# Mutations in a minibinder against a DUF2922 domain-containing protein

Target, a DUF2922 domain-containing protein: METLRYTYLYEVISTGEKSEFSQMATSKEEAAALIVARIADLEFTGEEDIKLGDLIAISKQVGDNYVACEGCAS

Starting binder: SPFQRGYEVARELIQEGLMSAEAAASQFREKGERFIDRQFEELKRENRQNEERLRELEEQRERNLREIDRLVEELRRLGLQ

Here is the predicted structure of the unmutated complex.
């Protein structure tokens, strides 16, 4: 199983602030769960306050850089 | 504590190379200060509600004391007959 970088959009419901967050994971489902938990801790709030949006990028580490992984979806 | 959990996530992001130390520290401070302010506002709101309830209770107490005074005078008046 390959570890990839998943980038999701998200919104903090209580503030309406929107951003993106990246997570190394072995699946988009694992990434989604980890992102919600990590953002909730960083925002000092509960996971229910985090609305996860679209997955906007999947990238693969090549050396010290990340490059788009067009064949990594599903 | 929520500060410790947030710190641990921030530290992990720095170690993973996903966030600079400066960015992580700046965001941690901003979000932490916002959280503290939110907690303070909640406490101030609760305090104002308590002050209002106390004022209402004081008014009720005063009404009740006046009623007691009225009834005591009535009882004393009966004893003069």

All structures and binding effects described here were computed, not measured.

1. Val9→Trp scored below the starting design, which remained the current lead. In the binder's first helix, Val9 had rested against target Arg38, Asp41 and Leu42. The variant could not be placed reliably on the target, possibly because the indole was too bulky for that space.

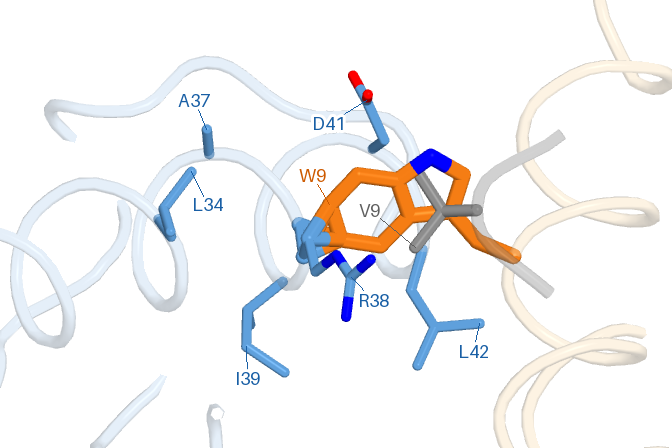
Val9→Trp near target Arg38, Asp41 and Leu42, with the old side chain gray, the new one orange and target residues blue. Dashes in these pictures mark polar contacts in a single prediction; the text follows the consensus of the predictions, so the two can differ.

2. Phe3→Asp/Glu16→Met was expected to hurt binding and was dropped. Both positions lay in the first helix, where Phe3 had touched target Phe44 and Glu16 had formed a salt bridge with target Arg38. No dependable pose emerged, and losing either the aromatic ring or the charge could have been responsible.

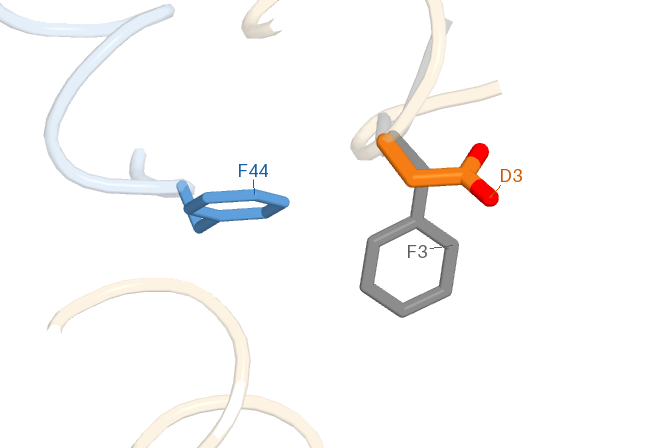
Phe3→Asp beside target Phe44.

3. Gly6→His scored above the current lead and replaced it. Gly6, in the first helix, had only grazed target Asp41 and Leu42. Histidine lay against target Leu42 and Phe44 and hydrogen-bonded to the Leu42 backbone. The gain plausibly came from putting a side chain into space that glycine had left empty.

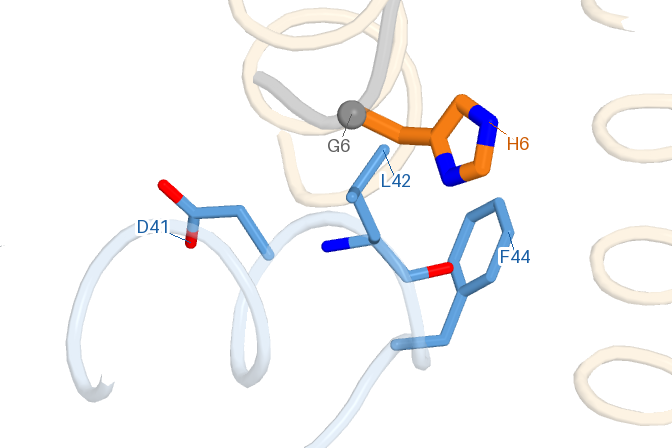
Gly6→His with target Asp41, Leu42 and Phe44.

4. Phe3→Arg/Lys31→Tyr scored far below the current lead. Lys31, in the binder's second helix, had formed a salt bridge with target Glu43 and lain along Glu43 and Phe44. Tyrosine removed that positive charge, while arginine replaced the Phe3 ring beside target Phe44. The binding position became uncertain, and the two effects could not be separated.

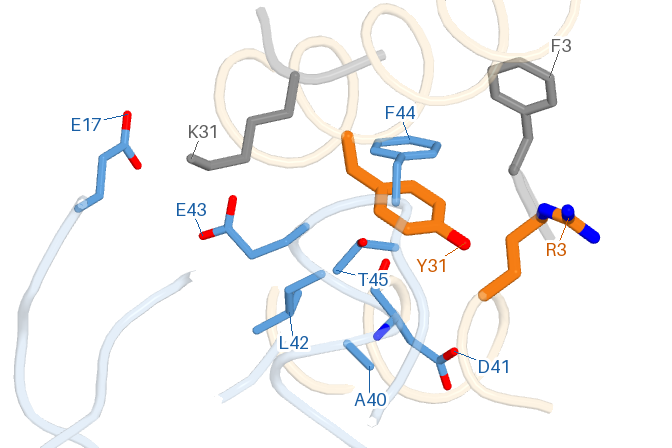
Phe3→Arg/Lys31→Tyr laid onto the earlier design's pose, near target Glu17, Glu43 and Phe44.

5. Phe3→His/Glu16→Gln was predicted to hurt and was not kept. Histidine offered target Phe44 a smaller, more polar ring, and glutamine kept glutamate's shape without the charge that had paired with target Arg38. Either may explain why no reliable complex was obtained.

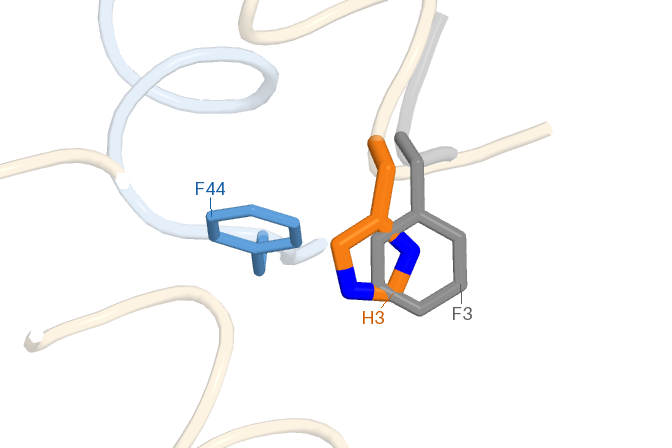
Phe3→His beside target Phe44.

6. His6→Ala/Asn50→Ser scored about level with the current lead, which was retained. Alanine still touched target Phe44 but lost the hydrogen bond and packing with Leu42, while binder Leu18 gained contacts with target Arg5, Ser22 and Met24. Loop position 50 made no lasting target contact in either form. The histidine's hydrogen bond therefore seemed dispensable, although the other changes may have offset its loss.

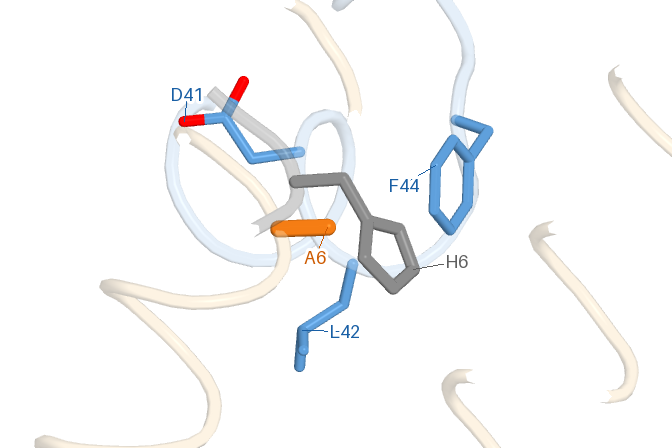
His6→Ala with target Asp41, Leu42 and Phe44.

7. With Gly32→Asp, the score fell far below that of the current lead. Gly32, in the second helix, had just brushed target Phe44, and the variant had no trustworthy pose. Aspartate probably crowded the ring and forced a charge into nonpolar surroundings.

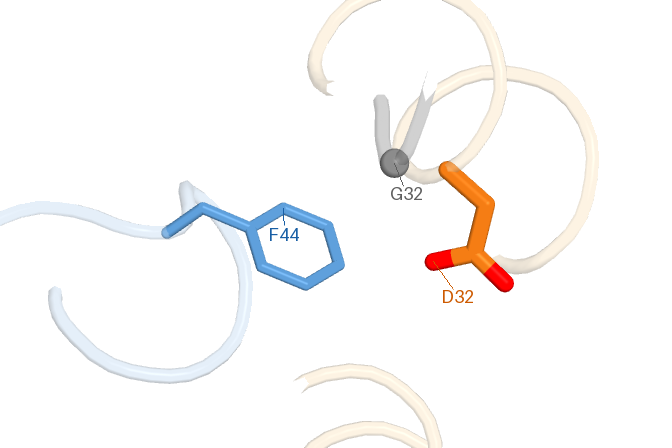
Gly32→Asp beside target Phe44.

8. Leu13→Glu was expected to hurt binding and was discarded. From the first helix, Leu13 had covered target Phe21 and Leu42. A carboxylate would be poorly hydrated against these hydrophobic side chains, which may be why the variant could not be positioned with confidence.

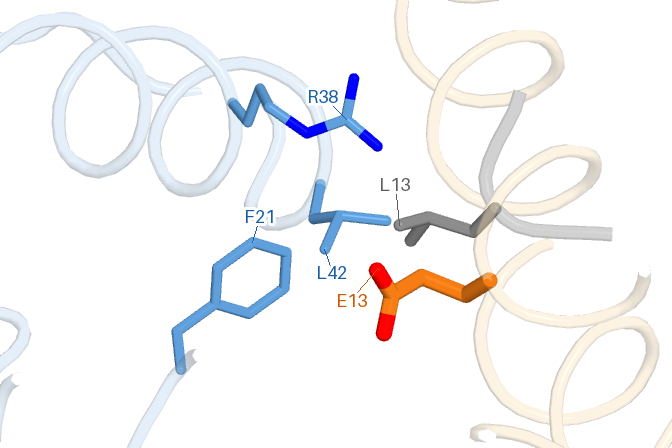
Leu13→Glu with target Phe21, Arg38 and Leu42.

9. Phe3→Tyr/Glu16→Lys scored below the current lead. Tyrosine added a hydroxyl to the ring that had met target Phe44, and lysine put a like charge where Glu16 had paired with target Arg38. The pose was again uncertain. Repulsion was a plausible cause, but neither position had been mutated alone.

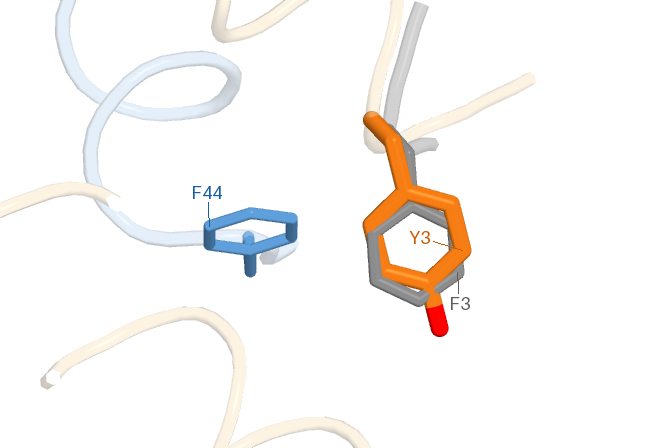
Phe3→Tyr beside target Phe44.

10. Phe35→Leu was predicted to hurt, leaving the current lead in place. Both side chains reached target Phe44 from the second helix, so the contacts alone did not explain the decline. The broader aromatic face may have fitted that ring better than leucine did.

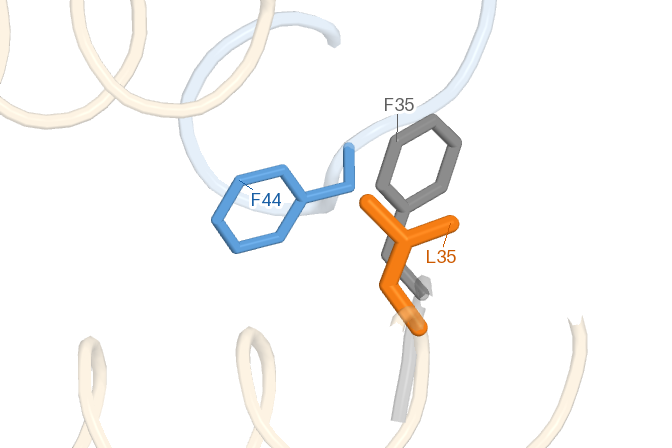
Phe35→Leu beside target Phe44.

11. Arg5→Tyr scored far below the current lead. Binder Arg5, in the first helix, had lain against target Asp41 and formed a salt bridge with it. The variant lacked a reliable pose, suggesting that a neutral ring could not stand in for this charge pair.

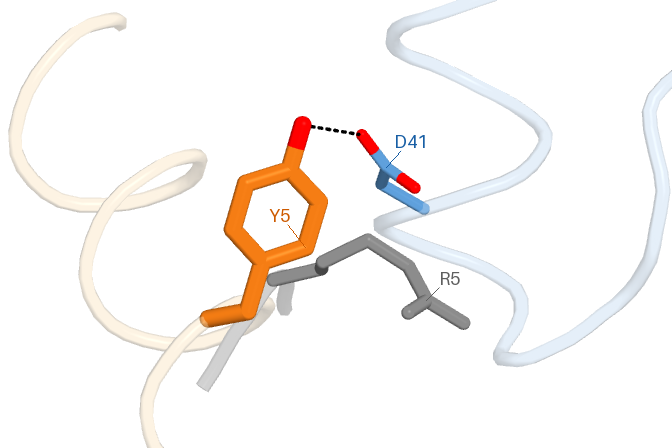
Binder Arg5→Tyr beside target Asp41.

12. Glu12→Asp was expected to make little difference and was not adopted. The shorter side chain preserved the salt bridge from the first helix to target Arg38, so the position apparently accommodated either acid.

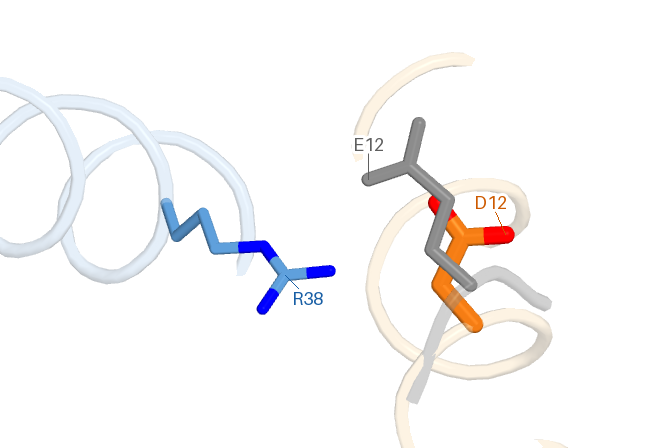
Glu12→Asp beside target Arg38.

13. Leu18→Gln was expected to help and became the current lead. Leu18, in the loop after the first helix, had made only marginal contact with target Arg5. Glutamine hydrogen-bonded to the backbone of target Ser22. Its amide probably suited this site because Ser22 lay in a strand with an accessible polar backbone.

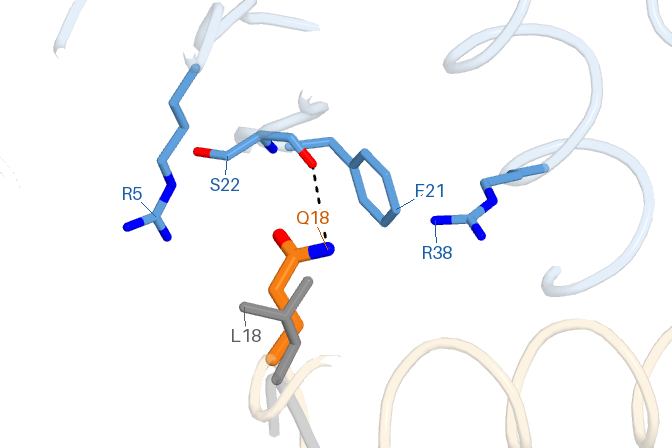
Leu18→Gln with target Arg5, Phe21, Ser22 and Arg38.

14. Arg34→Lys/Phe40→Leu scored above the current lead and was carried forward. Both positions were in the second helix. Arg34 had formed a salt bridge with target Glu17, whereas lysine made no persistent target contact, and neither residue at position 40 did so. The contacts did not explain the gain, and neither mutation could be credited individually.

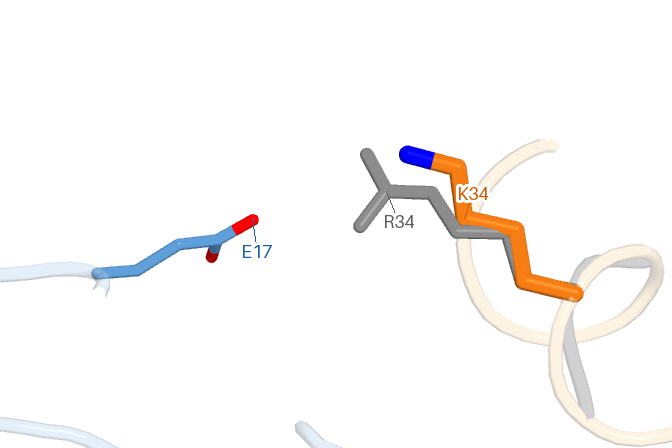
Arg34→Lys near target Glu17.

15. Gln18→Met scored below the current lead, so glutamine stayed. Methionine still lay against target Ser22, as glutamine had, but lost the hydrogen bond to its backbone. Together with the leucine comparison, this suggested that the amide mattered more than nonpolar contact here.

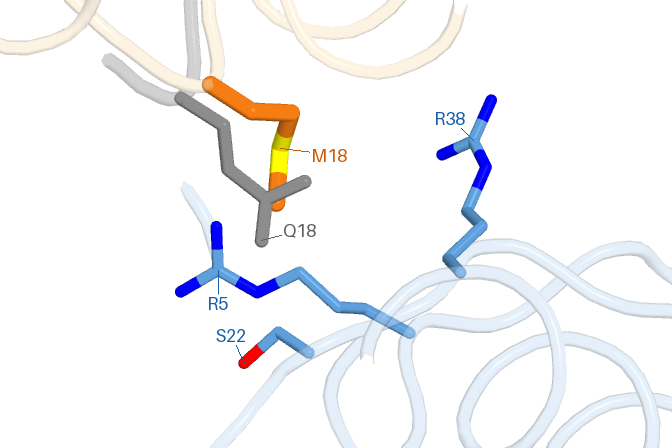
Gln18→Met with target Arg5, Ser22 and Arg38.

16. Gln49→Gly was predicted to help and became the current lead. This loop position had no stable target contact before or after, so the interface offered no explanation. Glycine may have eased a turn in the binder's backbone.

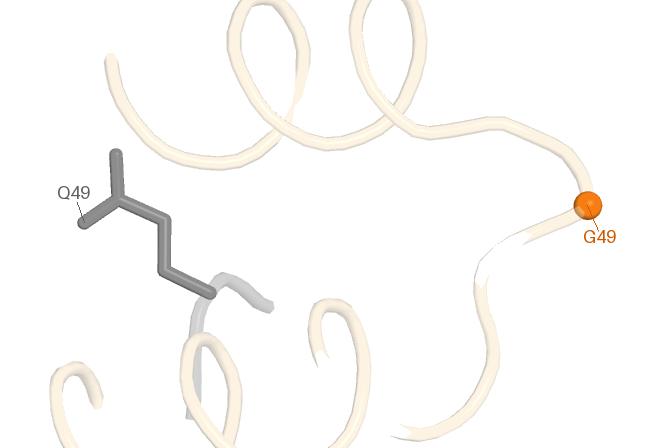
Gln49→Gly, with the old binder laid onto the new pose and no target residue close enough to draw.

The best design carried Gly6→His/Leu18→Gln/Arg34→Lys/Phe40→Leu/Gln49→Gly. It scored far above the starting design, and its interface was predicted with confidence.

Final binder: SPFQRHYEVARELIQEGQMSAEAAASQFREKGEKFIDRQLEELKRENRGNEERLRELEEQRERNLREIDRLVEELRRLGLQ

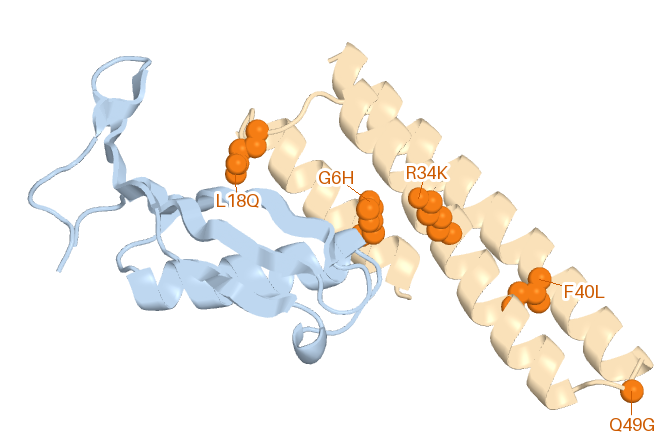
The final complex, with the target pale blue, the binder pale orange and side chains that differ from the start as orange spheres.

Against this target, the predictions favored close, largely nonpolar packing around its loop residue Phe44, supplied by binder Pro2, Phe3, His6, Phe28, Lys31 and Phe35. Phenylalanine was preferred to leucine at position 35, and glycine to aspartate at 32. Histidine improved on glycine at position 6, though alanine appeared tolerable. Beside this cluster, a compact Val9 and a hydrophobic Leu13 covered target Leu42, with Leu13 also reaching Phe21.

The predictions also favored complementary polar groups around that core. Binder Arg5 paired with target Asp41, Lys31 with target Glu17 and Glu43, and Glu16 and either acid at position 12 with target Arg38. Binder Gln18 hydrogen-bonded to the target's backbone at Ser22, and binder Arg38, which was never mutated, did so at Phe44. Support for Phe3, Glu16 and Lys31 came only from paired mutations, and the salt bridge from position 34 appeared dispensable. The changes to avoid, by these predictions, were a bulky ring at position 9, an acid at 13 or 32, an aromatic replacement for binder Arg5, and a nonpolar side chain at 18.